# A minibinder against a PadR-family regulator, one position at a time

The most distinctive residue at this site was a helical glycine whose exposed backbone made hydrogen bonds to both a strand and a loop of the binder. It belonged to the target, a transcription regulator PadR N-terminal domain-containing protein from Bacillota, paired here with an 81-residue minibinder. All structures and binding changes below were computed, not measured.

Target sequence: MRDNTKSGALTEVTFYILLSLYTPRHGYAVMQFIEDKTKGQLLLGAGTLYGALTSLEKKGWITPYGDLEKRKKEYCITPQGKEIAEKELARLHELVNIADTIIGGAYE

Starting binder: EPVEDGFLAELTDKNGETLYADIELVKTGSILNVRIDIQYEGADYNDVVVSLDATLTVEESPEVTEADMEKAAELAQKAVQ

Structure prediction before any mutation:
Amino acid sequence: MRDNTKSGALTEVTFYILLSLYTPRHGYAVMQFIEDKTKGQLLLGAGTLYGALTSLEKKGWITPYGDLEKRKKEYCITPQGKEIAEKELARLHELVNIADTIIGGAYE
Amino acid sequence: EPVEDGFLAELTDKNGETLYADIELVKTGSILNVRIDIQYEGADYNDVVVSLDATLTVEESPEVTEADMEKAAELAQKAVQ
Repeated sequence: MRDNTKSGALTEVTFYILLSLYTPRHGYAVMQFIEDKTKGQLLLGAGTLYGALTSLEKKGWITPYGDLEKRKKEYCITPQGKEIAEKELARLHELVNIADTIIGGAYE
Repeated sequence: EPVEDGFLAELTDKNGETLYADIELVKTGSILNVRIDIQYEGADYNDVVVSLDATLTVEESPEVTEADMEKAAELAQKAVQ
């Protein structure tokens, strides 16, 4: 998945993966987390998920966690990854505020 | 009672290309039912290059073990060699 470097915005998939890894999880559990939280609206295949995990690890936003010899290799978000997730949350809050003003008619 | 589990595995095909498997497991006594979907990196959810089901006889235990997962991963690797 490709992130928009101009605005610092994350893709939806990237953001969900980071959020899922606030708790140590293996890749299969990340897939289950996202499917559950989106009520089946966002489904990731193994190829997309594994590519995203590799990319996030390379960026230093997540790191392998626990016993690296296990078949269920776990990852966990890093302090740098948390900073990225917090910036994305702030960006989304601002976006929602703008949308509420226009769509919701908040000039009452 | 059946025990459900799953994991992801990285595979290498005969040409050296990297593939990824979504391996789902259901264990009942000494029977391990395995469902495997295999994709290239970056493939969409439904873009599966290999899909297979298998039934293995394994050592009975209350949980899916590392040995069970190793056998399932070997099936997946063979499917792309």

Each round mutated the best design so far, and only predicted improvements were carried forward.

## The binder's first and third strands

Round 1 changed aspartate 5 to isoleucine, in the first strand, where the aspartate had formed a salt bridge with target Lys72. Judged against the starting design, the mutation greatly diminished predicted binding. The variant could not be placed reliably on the target. Isoleucine cannot pair with a charge, so losing the bridge was the likely cause.

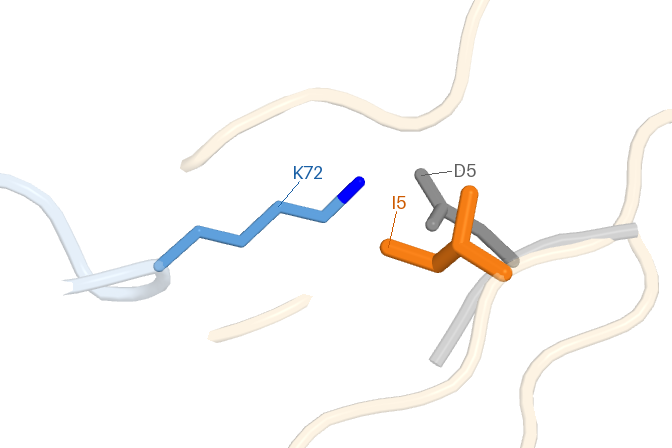
Aspartate 5 to isoleucine, overlaid on the earlier pose near Lys72, with the old side chain gray, the new one orange and the target blue. Here and below, any dashes link polar atoms that lie close in one sampled model; the discussion ignores those that don't recur across predictions.

Round 2 combined glutamine 39 to alanine with proline 62 to glutamate. Gln39, in the third strand, had rested on target Gly45 and hydrogen-bonded to the backbone of Ala46 and Gly47, while the loop proline had no steady partner. Once both were made, the binder was expected to grip more loosely. No dependable pose emerged. Alanine's side chain cannot make those bonds, though removing the proline might also have mattered.

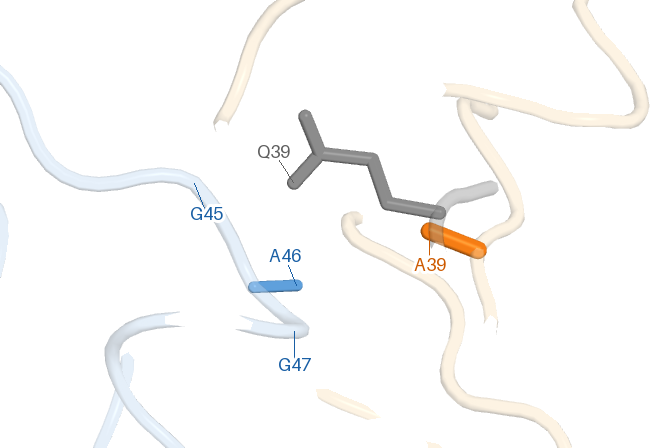
Glutamine 39 to alanine beside target Gly45, Ala46 and Gly47.

Round 3 paired leucine 8 to methionine with glutamine 39 to glycine, again removing that amide. Leu8, in the first strand, had nestled against target Gly27, Tyr28, Met31 and Leu49. The modelled interface came out worse than the starting one, and its geometry was uncertain. A more flexible side chain at 8, a missing one at 39, or both could have been responsible.

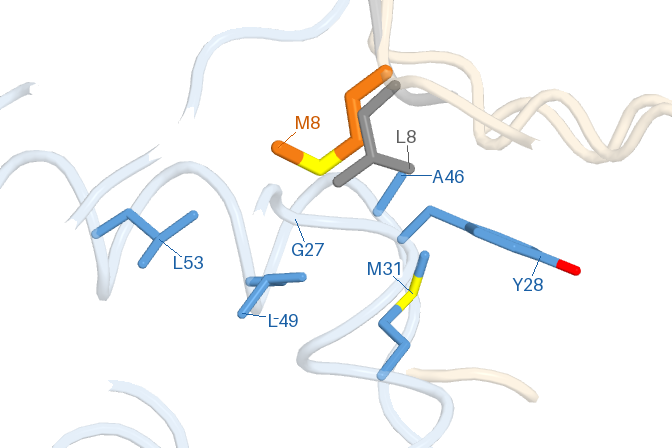
Leucine 8 to methionine among target Gly27, Tyr28, Met31 and Leu49.

Round 4 changed glutamate 10 to isoleucine, at a first-strand position that had hydrogen-bonded to target Tyr50. In predicted standing, it roughly matched the starting design and was not kept. Ile10 lay against the same tyrosine, suggesting that nonpolar contact made up for the hydrogen bond.

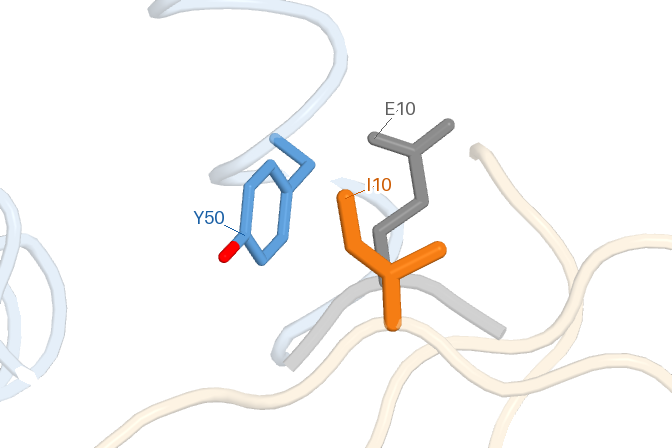
Glutamate 10 to isoleucine beside target Tyr50.

## The loop facing target Leu43

Round 5 took tyrosine 45 to asparagine, in a binder loop where the ring had leaned on target Leu43. With this mutation, the predicted hold loosened. The binder found no convincing placement, but a small polar amide would plausibly cover a leucine poorly.

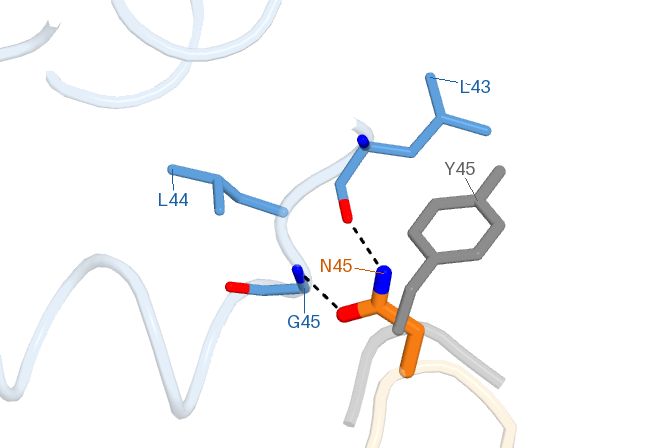
Tyrosine 45 to asparagine near target Leu43, Leu44 and Gly45.

Round 6 revisited that Leu43 contact with tyrosine 45 to phenylalanine. Compared with the best design so far, it left predicted binding about the same, so tyrosine stayed. Phe45 touched target Leu43 and Leu44. Together, these rounds suggested that the ring mattered and its hydroxyl was dispensable.

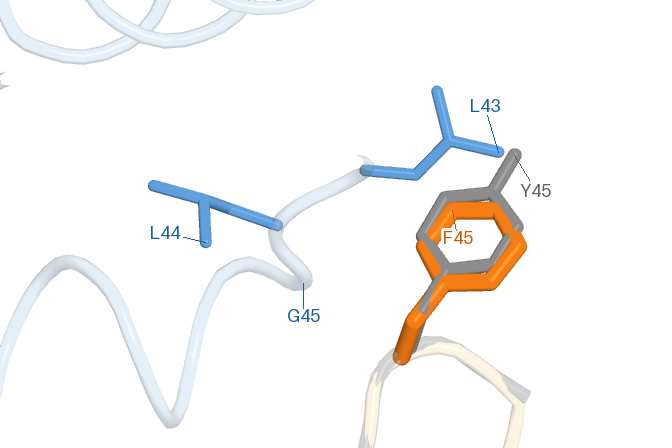
Tyrosine 45 to phenylalanine near target Leu43, Leu44 and Gly45.

## The second strand and the helix

Round 7 changed alanine 21 to methionine, in the second strand, where alanine had only grazed target Ala46. Once it was made, the modelled grip was looser. There was no trustworthy pose to explain why, although the longer side chain may have lacked room.

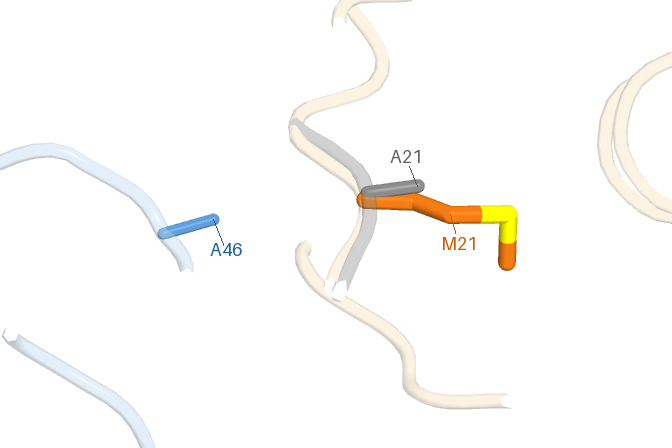
Alanine 21 to methionine beside target Ala46.

Round 8 changed glutamate 70 to aspartate, shortening a helix residue that had formed a salt bridge with target Arg71. The computed interface was better, and this became the best design so far. Asp70 kept the bridge, and binder Glu66 gained packing against the same arginine. The shorter acid perhaps settled Arg71 closer to the helix.

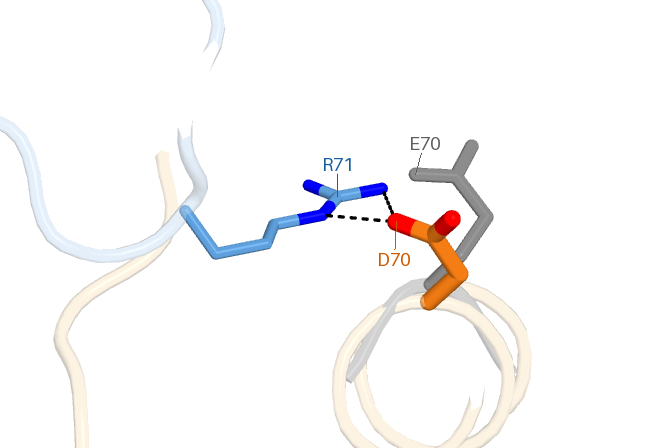
Glutamate 70 to aspartate beside target Arg71.

Round 9 took aspartate 22 to asparagine, where the second strand had met target Tyr28. The variant was predicted to outperform the best design so far and was kept. Asn22 reached target Met31 as well as Tyr28. A neutral residue probably suited these largely nonpolar neighbours, since partly burying a charge costs favorable contact with water.

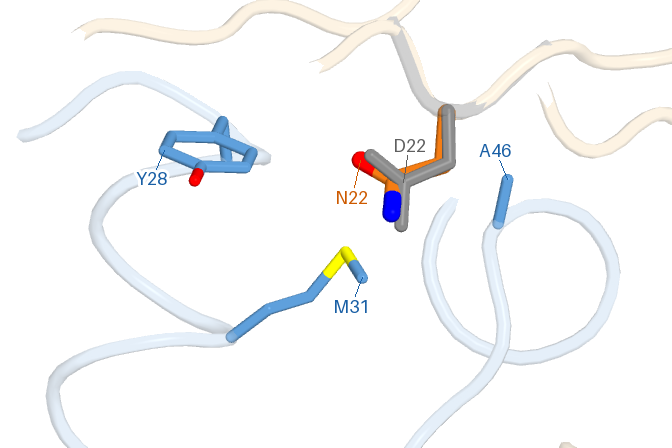
Aspartate 22 to asparagine near target Tyr28, Met31 and Ala46.

Round 10 combined tyrosine 20 to arginine with methionine 69 to aspartate. The second-strand tyrosine had covered target Ala46, Gly47 and Tyr50, and the helix methionine had lain along target Arg71 and Lys72. With both mutations, the predicted hold loosened sharply. No reliable complex was obtained. Each swap put a charge in place of a packing surface, and either could have done the damage.

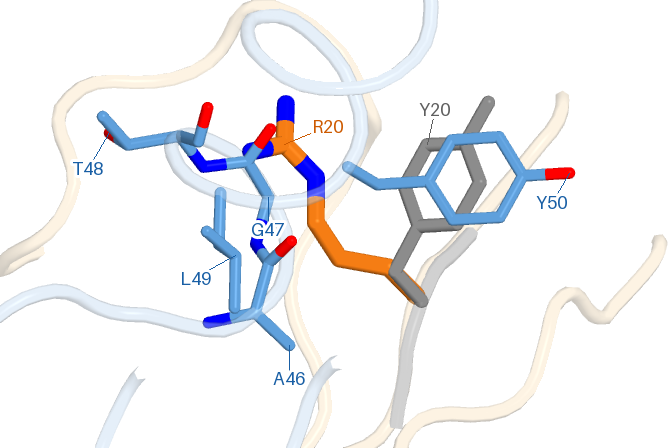
Tyrosine 20 to arginine, overlaid on the earlier pose near target Ala46, Gly47 and Tyr50.

## Around target Thr48 and Tyr28

Round 11 changed alanine 43 to tyrosine, at a loop position whose backbone had hydrogen-bonded to target Thr48. Judged against the best design so far, predicted binding fell a long way. The backbone bond survived, so the contacts did not explain the loss. The bulky ring may have strained the loop.

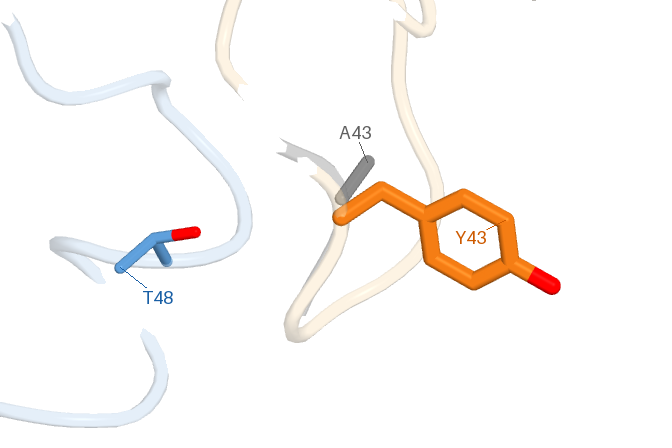
Alanine 43 to tyrosine beside target Thr48.

Round 12 joined asparagine 22 to alanine with glutamine 39 to glycine. The asparagine had touched target Tyr28 and Met31, and the glutamine had engaged target Gly45 through Gly47. Once both were in, the binder was expected to grip less tightly. Ala22 retained only Met31, and Gly39 made no lasting contact. Either loss could have contributed, as could glycine's flexibility in a strand.

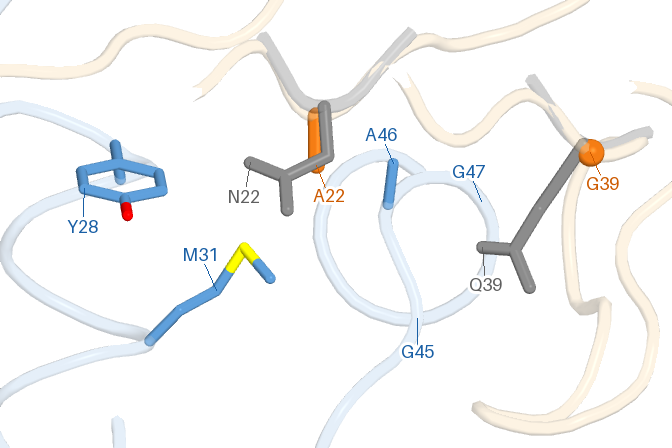
Asparagine 22 to alanine and glutamine 39 to glycine, with target Tyr28, Met31 and Gly45 through Gly47.

Round 13 tried asparagine 22 to alanine with glutamate 24 to lysine, changing second-strand residues that had both rested on target Tyr28. The predicted interface improved on the best design so far, and both mutations were carried forward. Ala22 contacted target Met31, while Lys24 only brushed Tyr28. Packing did not explain the gain, though making an acidic binder less negative might have helped. Neither mutation was isolated, but the result pointed toward Gly39 as the previous round's problem.

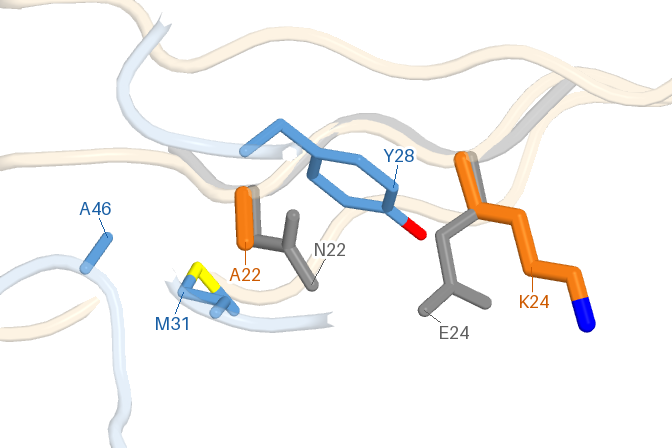
Asparagine 22 to alanine and glutamate 24 to lysine, with target Tyr28, Met31 and Ala46.

## The target's basic loop and its Gly45 to Gly47 stretch

Round 14 changed glutamate 66 to threonine, at a helix position that by then only skimmed target Lys70 and Arg71. It stood about level with the best design so far in the predictions and was not kept. Thr66 had no persistent target contact, suggesting that the glutamate had added little.

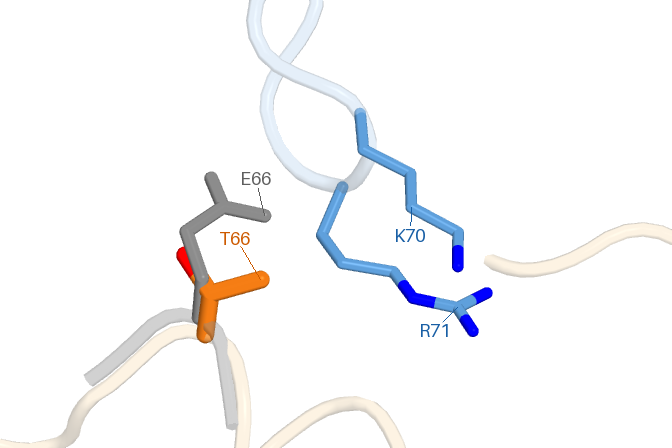
Glutamate 66 to threonine near target Lys70 and Arg71.

Round 15 combined glutamine 39 to methionine with aspartate 70 to glutamine. The old residues had supplied hydrogen bonds to the target backbone and a salt bridge to target Arg71, respectively. With this pair, the computed hold became far looser. Met39 lay against target Gly45 and Ala46 without those bonds, and Gln70 made just a hydrogen bond to Arg71. Binder Glu66 picked up a salt bridge to that arginine, apparently too little to offset one or both losses.

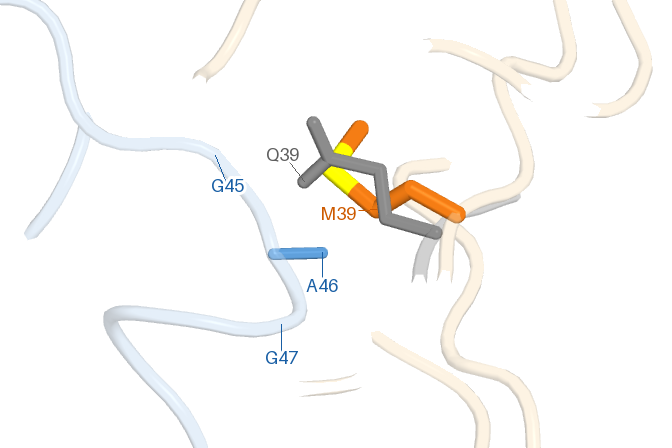
Glutamine 39 to methionine beside target Gly45, Ala46 and Gly47.

Round 16 took glutamate 66 to alanine, again at the fringe of target Lys70 and Arg71. Against the best design so far, it brought essentially no change in predicted binding, and glutamate stayed. Ala66 had no stable partner. Binder Glu10 and Gln39 also lost their packing against target Tyr50 and Gly45, respectively, at no evident cost. Position 66 again looked peripheral.

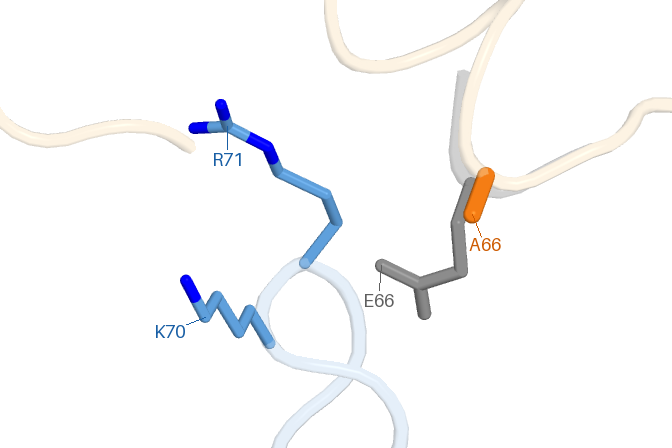
Glutamate 66 to alanine near target Lys70 and Arg71.

Round 17 paired glutamine 39 to alanine with tyrosine 40 to lysine. The glutamine had bonded to target Ala46 and Gly47, while the adjacent loop tyrosine had scarcely reached Gly47. Once both were made, the expected grip weakened. Both new residues only grazed Gly47. Binder Gly42 gained a backbone hydrogen bond to target Thr48, and binder Glu10 lost its packing against target Tyr50. The missing amide was a likely cause, though the lysine could not be cleared.

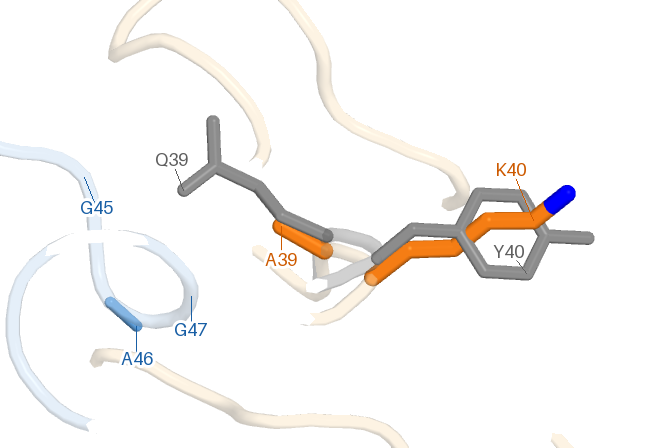
Glutamine 39 to alanine and tyrosine 40 to lysine, with target Gly45, Ala46 and Gly47.

Round 18 combined glycine 6 to isoleucine with glutamine 39 to serine. The first-strand glycine had lightly touched target His26, Tyr28 and Lys72, and the glutamine had held its usual backbone partners. The variant was predicted to underperform the best design so far by a wide margin. Ile6 pressed on Tyr28, binder Leu8 lost that contact, and binder Asp5 gained packing against Lys72. Ser39 bonded only to target Gly47. Isoleucine may have displaced Leu8, serine may have been too short, or both.

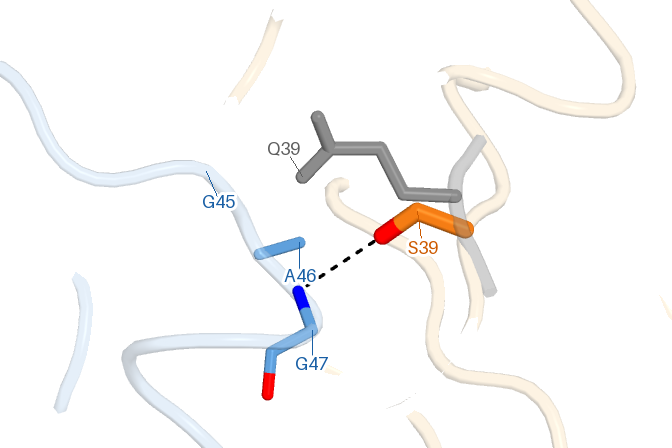
Glutamine 39 to serine beside target Gly45, Ala46 and Gly47.

## The whole interface

The overall best design came from round 13 and was predicted to bind far better than the start. It carried glutamate 70 to aspartate, aspartate 22 to alanine (by way of asparagine) and glutamate 24 to lysine, and its interface was modelled with confidence.

Final binder: EPVEDGFLAELTDKNGETLYAAIKLVKTGSILNVRIDIQYEGADYNDVVVSLDATLTVEESPEVTEADMDKAAELAQKAVQ

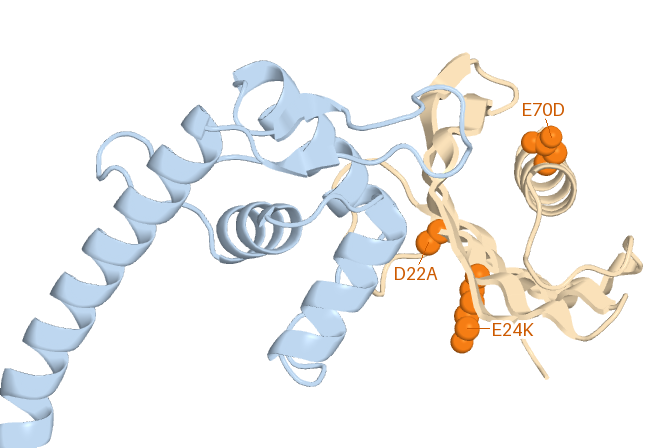
The final complex, with the target pale blue, the binder pale orange and side chains that differ from the start as orange spheres.

At the centre of the site, the predictions favored hydrogen bonds to the target's Ala46 to Thr48 stretch, supplied by binder Gln39 and the backbones of Gly42 and Ala43. Every variant lacking Gln39 fared worse, although each carried a second mutation. Around that centre, they favored nonpolar cover: binder Leu8 against target Tyr28 and Leu49, binder Tyr20 over target Ala46, Gly47 and Tyr50, and an aromatic ring at 45 against target Leu43. Leu8 and Tyr20 were likewise changed only alongside other mutations.

At the target's basic loop, the predictions favored aspartates at binder positions 5 and 70, paired with target Lys72 and Arg71, with binder Phe7 and Met69 alongside. Near target Met31, they preferred a small, neutral residue at 22. Positions 10 and 66 tolerated the replacements tried. The things to avoid, on these predictions, were bulk at 21 or 43, a small polar residue at 45, and giving up the salt bridges or the amide at 39.